# Mutating a minibinder against a putative thioesterase

The target was the thioesterase putative domain-containing protein from Sinorhizobium.

Target sequence: MTPSELQAYLHAHIPLSAAMQVEVAAVAWEHVLLRAPLAPNINHRETVFGGSASALSILAAWSLLHARLRSSGIASRLVIQSNRMDYLLPIAGPFSARSSLEDPDQWPGFMRLLERRGRARLKVTAELMAESGVAGLFSGEFVALGYETARI

Starting binder sequence: NNHLTKDEFAKWMDEVAEKLIKEEFPGLTLKQQFDFLDEVDRKAEEAGEEAEKMSAEEAKKKYAKEVYEIGKKIAQ

Predicted starting complex, target first:
Amino acid sequence: MTPSELQAYLHAHIPLSAAMQVEVAAVAWEHVLLRAPLAPNINHRETVFGGSASALSILAAWSLLHARLRSSGIASRLVIQSNRMDYLLPIAGPFSARSSLEDPDQWPGFMRLLERRGRARLKVTAELMAESGVAGLFSGEFVALGYETARI
Amino acid sequence: NNHLTKDEFAKWMDEVAEKLIKEEFPGLTLKQQFDFLDEVDRKAEEAGEEAEKMSAEEAKKKYAKEVYEIGKKIAQ
């Protein structure tokens, strides 16, 4: 899945991501990097609205799992079960979120359980970044529901 | 072939846990269900070698009870 394909998918299926002007900067096995500008995400103090920061991090984490499942040939419905955002610094400009698995070695077990049970849970983390450095730390528990093989 | 392999044992423990969720613990939230299933998976990994040394019937009798006790703990 290319960055442009993922960006079009997000904007089409999650209209909020278009309103936030989310840009997909990278899609790799190990991570997804999303970017957003300040302007549509600004609060009354001229910094990034905390809701947008959390939403960008959720989208980055969701996108990592979505891209991995697609590259594994599996259709499954992804939902977030719970999450936490630790806001470390205010952000006064463009911002980004880079997602990764908390423990990359859990992926084979996650896929095995998803196939066997039709549902599985995995923890994804993300770093919220500003020009000045890491401005937040995200973690989320995501649930995959269903296991349908892509047509071969 | 009266023994479960480690993989067959883990699969069977999952089947027991899923049945218990439906029949004995229908009030568990989605989070509690995954907490239960995660603990069952951990138990299956821990116990797999021991269970493989038993007959399938002996392993199922012992570990069905242990899965039930995990579910009771989660439900509280």

Nothing was measured: all structures and effects on binding were computed predictions.

Trial 1. The mutations K31S+Q33E+R42K, all in the binder's second helix, strengthened the modelled interaction. Q33 had hydrogen-bonded to target R119, and the negatively charged glutamate formed a salt bridge instead. Position 31 only grazed target Q81 and R121 before and after, but serine removed a positive charge near that arginine. Position 42 made no lasting contact. Better charge matching probably helped, although no mutation was tested alone. This variant became the parent sequence.

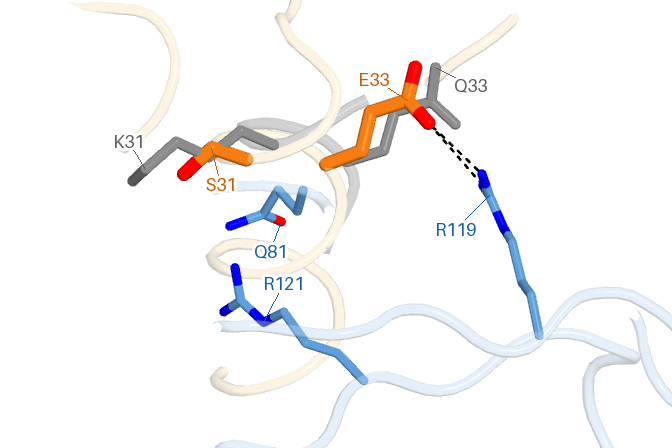
K31S and Q33E beside target Q81, R119 and R121, with old side chains in gray, new ones in orange and target residues in blue. Only one of the repeated predictions is pictured each time, with dashes for its possible hydrogen bonds; the text counts only contacts that most of the models share.

Trial 2. E18R+E33A+F34I was expected to reduce affinity greatly. Binder E18, in the first helix, and E33 had both paired with target R119, while F34 lay against target R119, A120, R121 and V143. The variant could not be placed reliably. Removing both acids, adding a positive charge and shrinking the hydrophobic side chain may all have contributed. The parent sequence was kept.

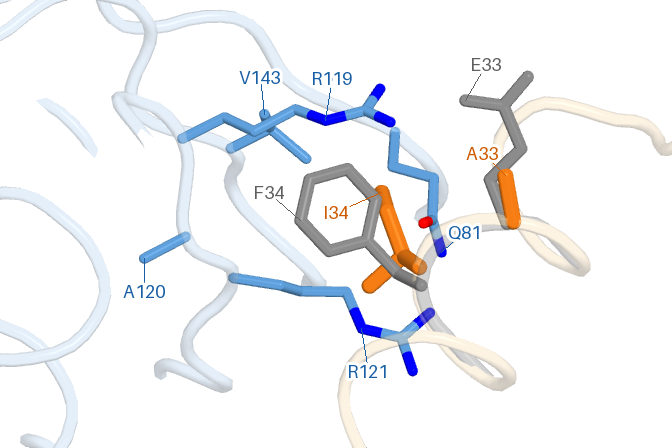
F34I and E33A, laid onto the parent pose, with target Q81, R119, A120, R121 and V143.

Trial 3. With D14K+E33V, the modelled interaction became much weaker. Binder D14 had formed salt bridges with target R116 and R117, and E33 with target R119. No dependable binding arrangement emerged, plausibly because lysine would repel the arginines and valine could not pair with a charge. Neither mutation was retained.

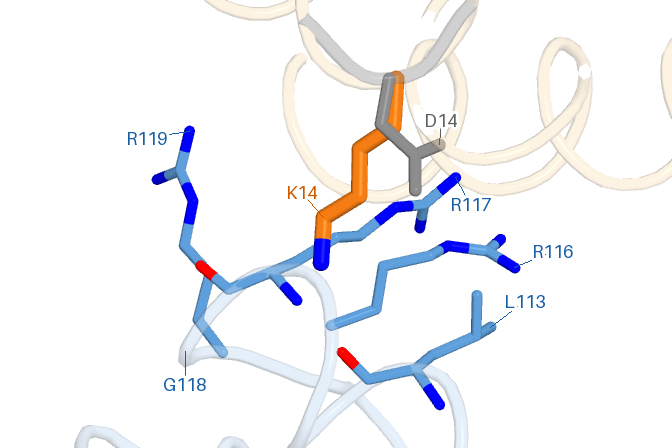
D14K, superimposed on the parent pose, near target L113, R116, R117 and R119.

Trial 4. S55E left predicted affinity essentially unchanged. This position lay in a binder loop, where neither serine nor glutamate held a contact with the target. An extra acid apparently offered little without a partner nearby, and the parent sequence kept S55.

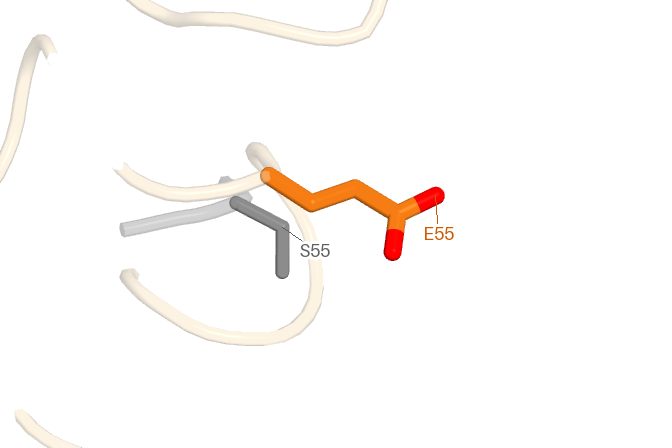
S55E, with no target residue close enough to be drawn.

Trial 5. D14W+D35Y+L37D sharply weakened the modelled interaction. In the parent sequence, D14 had paired with target R116 and R117, and D35 with target R121. Binder L37 had rested against target R117 and made a backbone hydrogen bond to it. The variant's position was uncertain, but a likely cost was the exchange of two paired acids for bulky aromatics, which the new aspartate did not offset. It was discarded.

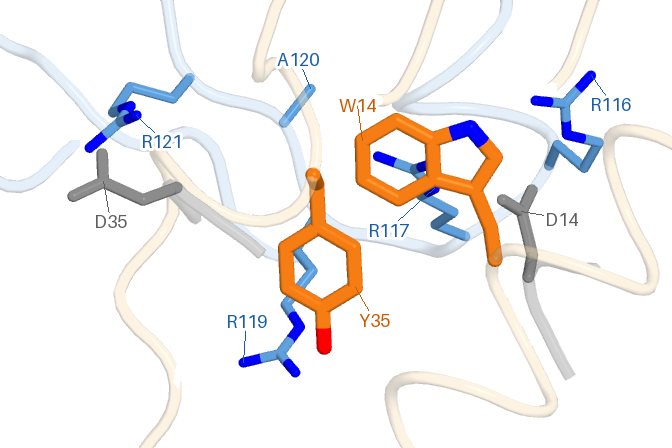
D14W and D35Y, overlaid on the parent pose, with target R116, R117, R119 and R121.

Trial 6. F34M+K73R was expected to enhance affinity. Methionine covered the same target residues as phenylalanine: R119, A120, R121 and V143. Nearby, binder L30 gained contact with target V143, and binder D38 gained a salt bridge with target R117. Position 73, in the third helix, stayed out of the interface. The flexible methionine may have let the second helix settle more closely, although its effect was not isolated. Both mutations entered the parent sequence.

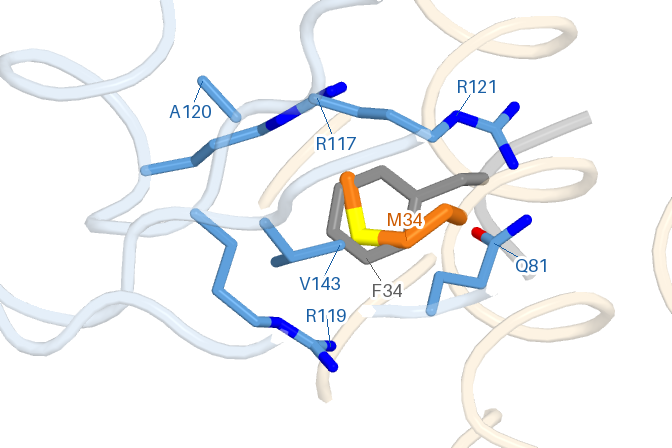
F34M among target Q81, R117, R119, A120, R121 and V143.

Trial 7. After S31N+L37E, the modelled interaction was far weaker. Binder S31 had sat against target Q81, and L37 had made a backbone hydrogen bond to target R117. Such a bond does not require a particular side chain, and with no trustworthy placement of the variant, the contacts left the loss unexplained. The parent sequence stood.

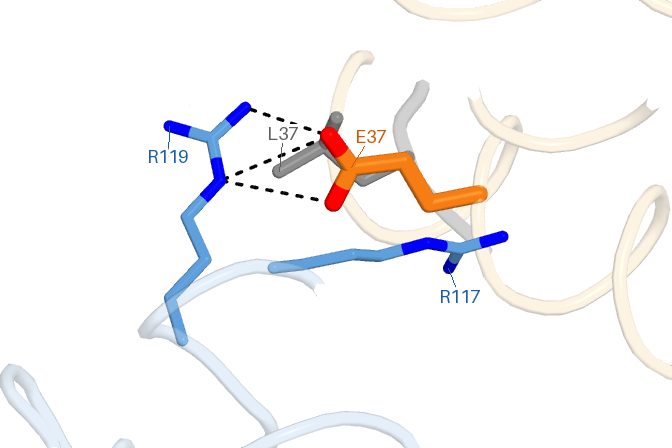
L37E with target R117 and R119.

Trial 8. D14Q was predicted to reduce affinity. The binder's aspartate had formed salt bridges with target R116 and R117, whereas glutamine only brushed R117. Because glutamine is polar but neutral, this single mutation suggested that the site favored a negative charge over hydrogen-bonding ability alone. D14 was retained.

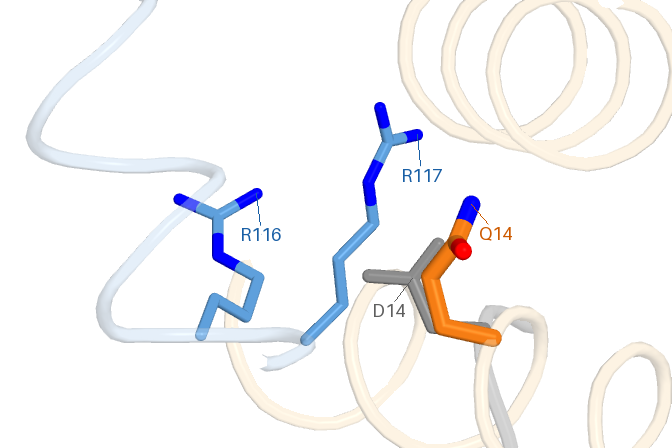
D14Q beside target R116 and R117.

Trial 9. S31R+M34F+L37E made the modelled interaction much weaker. Binder R31 gained a hydrogen bond to target S82 and a salt bridge with target E141, but approached the like charge of target R121. F34 kept the methionine's contacts. Binder E37 paired with target R119, while binder E18 lost that partner and L30 came away from target Q81 and V143. The new polar contacts seemingly cost more than they supplied, and the variant was dropped.

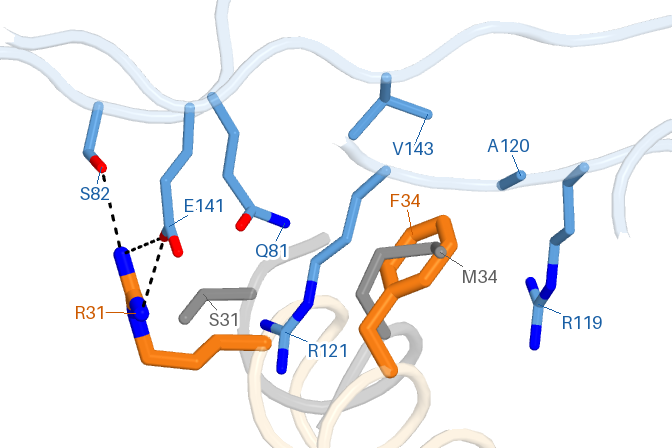
M34F and S31R with target Q81, S82, R119, R121, E141 and V143.

Trial 10. For K11R+E18K+L37K, the prediction was a large reduction in affinity. Binder K11 had leaned on target R116, E18 had paired with target R119, and L37 had made its backbone hydrogen bond to target R117. No reliable complex was obtained. Repulsion between the new lysines and the target's arginines was a reasonable explanation. None of these mutations was carried forward.

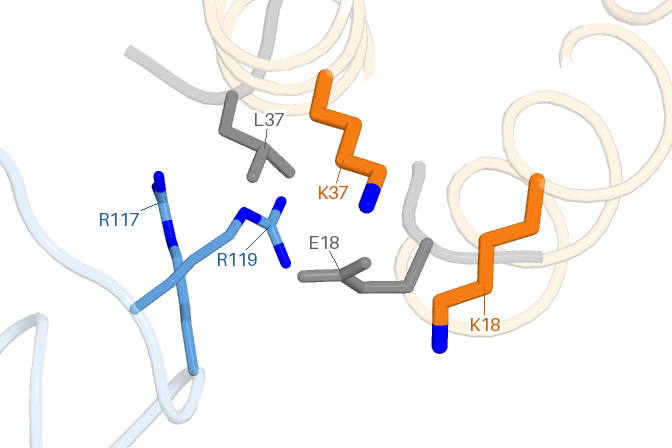
L37K and E18K near target R117 and R119.

Trial 11. V67T made no appreciable difference to the modelled interaction. Threonine resembles valine in shape but carries a hydroxyl group, and neither engaged the target from this position in the binder's third helix. The parent sequence kept valine.

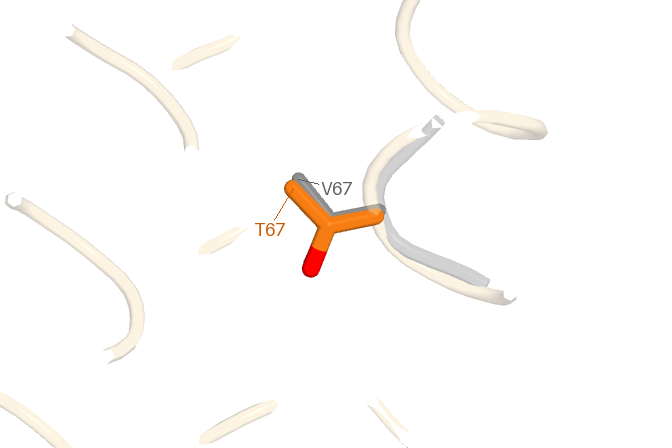
V67T, with no target residue near enough to show.

Trial 12. With E15K, the modelled interaction grew stronger. Neither residue at this position in the binder's first helix touched the target consistently, so the contacts did not explain the gain. Added positive charge was evidently acceptable here, even though neighboring D14 faced target arginines. The mutation joined the parent sequence.

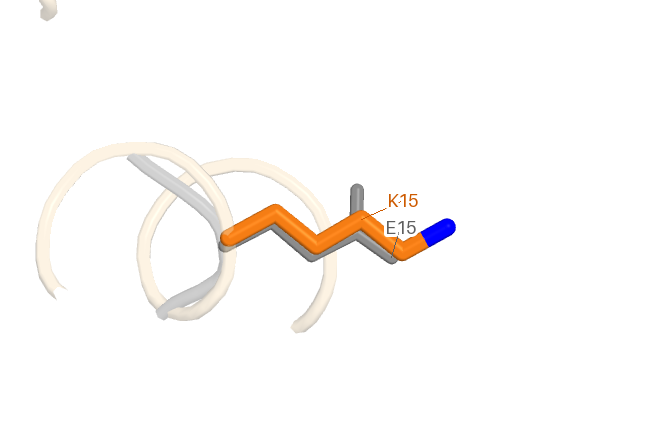
E15K, with no target residue within drawing distance.

Trial 13. D41I was expected to reduce affinity substantially. The aspartate, in the binder's second helix, had touched target L113 and paired with target R116. Isoleucine lay against target L113 and R117 but could not form a salt bridge. Binder A10 also lost contact with target R116, while target R117 exchanged its salt bridge with binder D38 for one with D14 and gained contact with L37. Extra packing appeared to be a poor substitute for the charge pair, and D41 stayed.

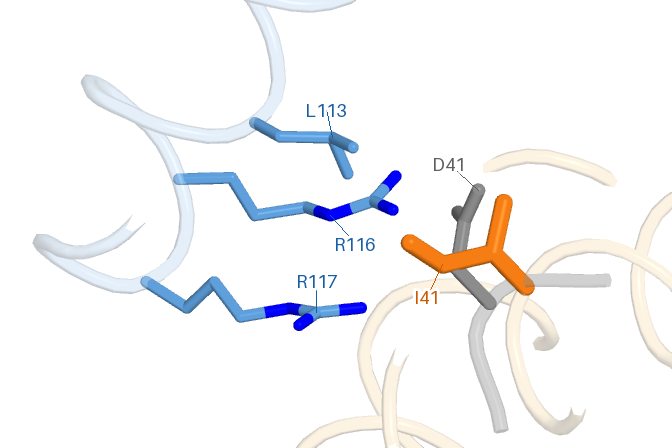
D41I with target L113, R116 and R117.

Trial 14. K11W+L30F+E33Y weakened the modelled interaction considerably. Binder W11 lost the lysine's contact with target R116, while F30 reached target V79 in addition to Q81 and V143. Y33 lay against target R119 and hydrogen-bonded to it, replacing the salt bridge. Binder A10, S31 and D38 also lost contacts, although D14 gained a salt bridge with target R117. The lost charge and added bulk could both have mattered. The variant was set aside.

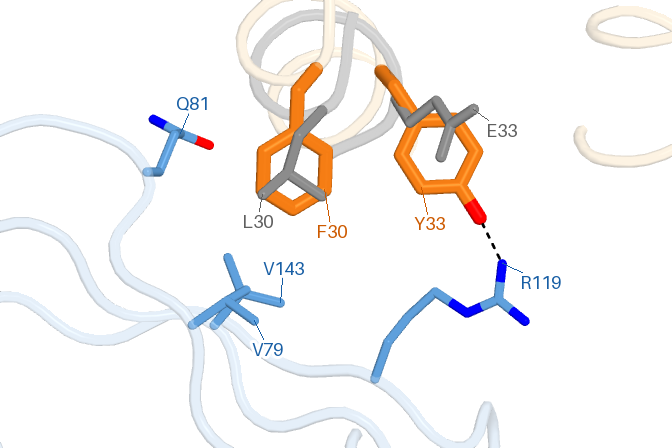
L30F and E33Y beside target V79, Q81, R119 and V143.

Trial 15. Under A10H+S31W+M34E, predicted affinity fell steeply. The binder's small A10 and S31 had fitted against target R116 and Q81, respectively, and M34 had covered the patch containing target A120 and V143. The variant had no well-defined binding position. Crowding at the small sites, or the cost of burying a carboxylate against nonpolar atoms, could have been responsible. The parent sequence was unchanged.

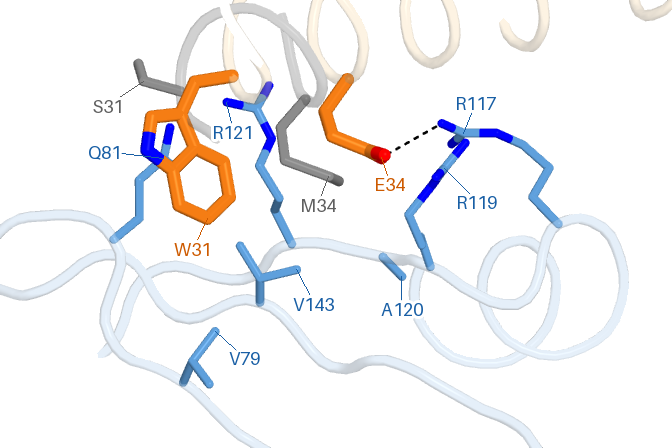
M34E and S31W with target V79, Q81, R119, A120, R121 and V143.

Trial 16. D14L+S31A produced a much weaker modelled interaction. Binder L14 still touched target R117 but lacked the salt bridge to R116, while A31 preserved the contact with target Q81. Binder A10 and K11 came away from target R116, and D41 from target L113. Together with D14Q, this pointed to the missing acid, although a contribution from S31A could not be excluded. Neither mutation was kept.

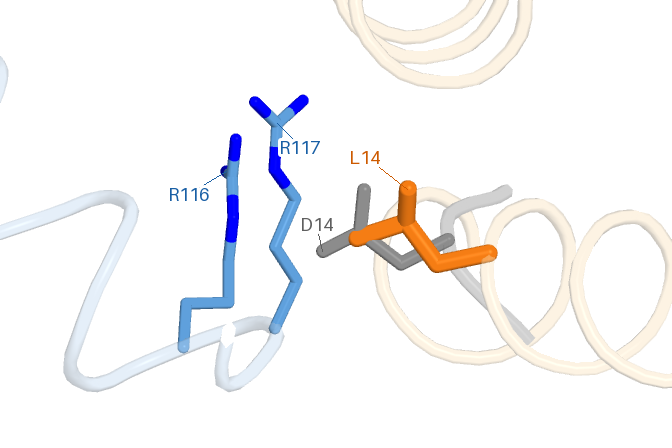
D14L next to target R116 and R117.

Trial 17. E18W+E33F was predicted to reduce affinity by a wide margin. Both binder glutamates had paired with target R119. In the variant the binder shifted, with W18 against target T149 and I152, and F33 against I152. Binder D14 switched from target R116 to R119, D41 gained a salt bridge with target R117, and A10 and K11 left R116. The aromatic contacts apparently could not compensate for the original charge pairs, and the parent sequence remained.

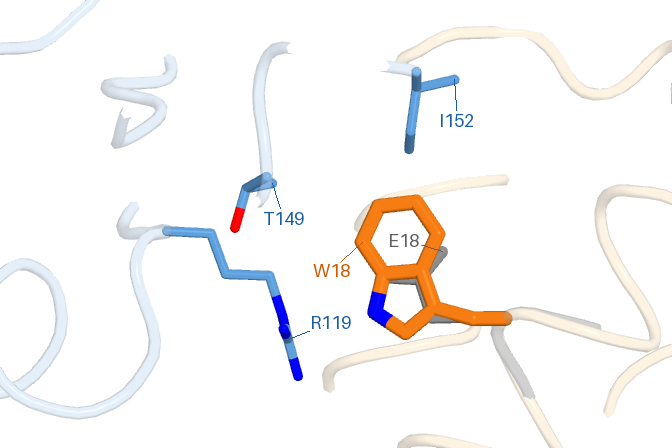
E18W with target R119, T149 and I152, the parent binder laid onto the new pose.

Trial 18. Following E33W+M34Y+L37E, the modelled interaction weakened greatly. All three original binder residues had contacted target R119, E33 through a salt bridge and M34 and L37 through packing. The new contacts could not be assigned with confidence. Larger rings and a relocated charge may have spoiled the fit around that arginine. The variant was not adopted.

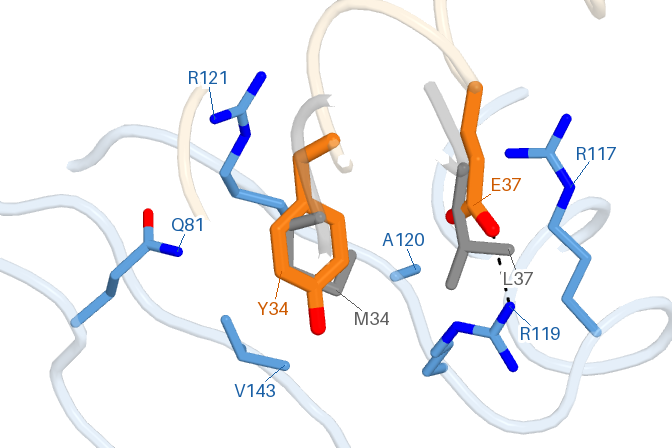
M34Y and L37E among target R117, R119, A120, R121 and V143.

Trial 19. M13A was expected to leave affinity about the same. Neither methionine nor the smaller alanine made a persistent target contact from this position in the binder's first helix, which probably explained the tolerance. The parent sequence kept M13.

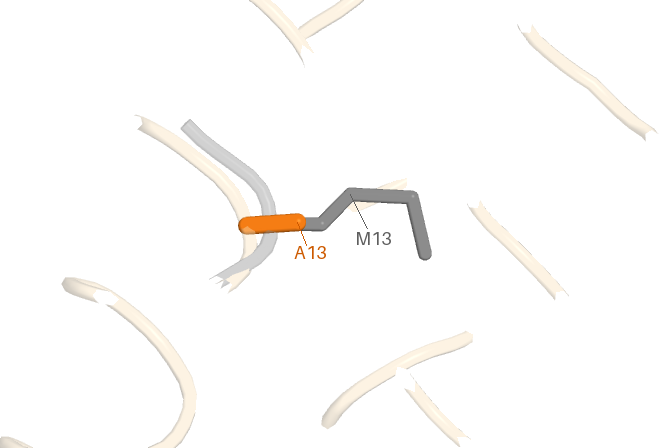
M13A, with no target residue close enough to appear.

The best design was the parent sequence established in trial 12, carrying E15K+K31S+Q33E+F34M+R42K+K73R. Its modelled interaction was far stronger than that of the starting binder, and its interface was predicted with confidence.

Final binder sequence: NNHLTKDEFAKWMDKVAEKLIKEEFPGLTLSQEMDFLDEVDKKAEEAGEEAEKMSAEEAKKKYAKEVYEIGKRIAQ

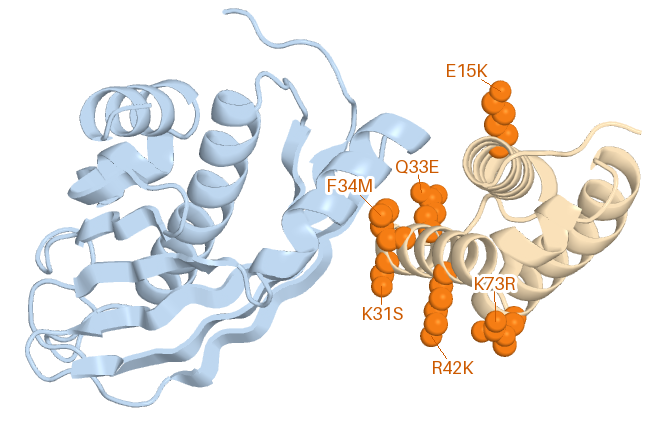
The whole final complex, with the target in pale blue, the binder in pale orange and side chains that differ from the start as orange spheres.

Overall, the predictions favored a binder that met the target's arginines with well-placed acids. Binder D14 and D41 paired with target R116, E18 and E33 with target R119, D35 with target R121, and D38 with target R117 and R121. The evidence was clearest at positions 14 and 41, where single neutral replacements reduced predicted affinity.

Alongside these charges, the predictions favored moderately sized hydrophobic side chains: binder M34 on the patch around target A120 and V143, L30 against target Q81 and V143, and L37 along target R119, with a backbone hydrogen bond to R117. A small residue at binder position 31 suited target Q81, while binder A10 and K11 rested on target R116.

The predictions disfavored replacing the paired acids with neutral or basic residues. Variants with charges at binder positions 34 or 37, or bulky residues at 31, also fared poorly, though those mutations always came with others. An acid appeared useful only where it could reach a target arginine without disturbing the surrounding contacts.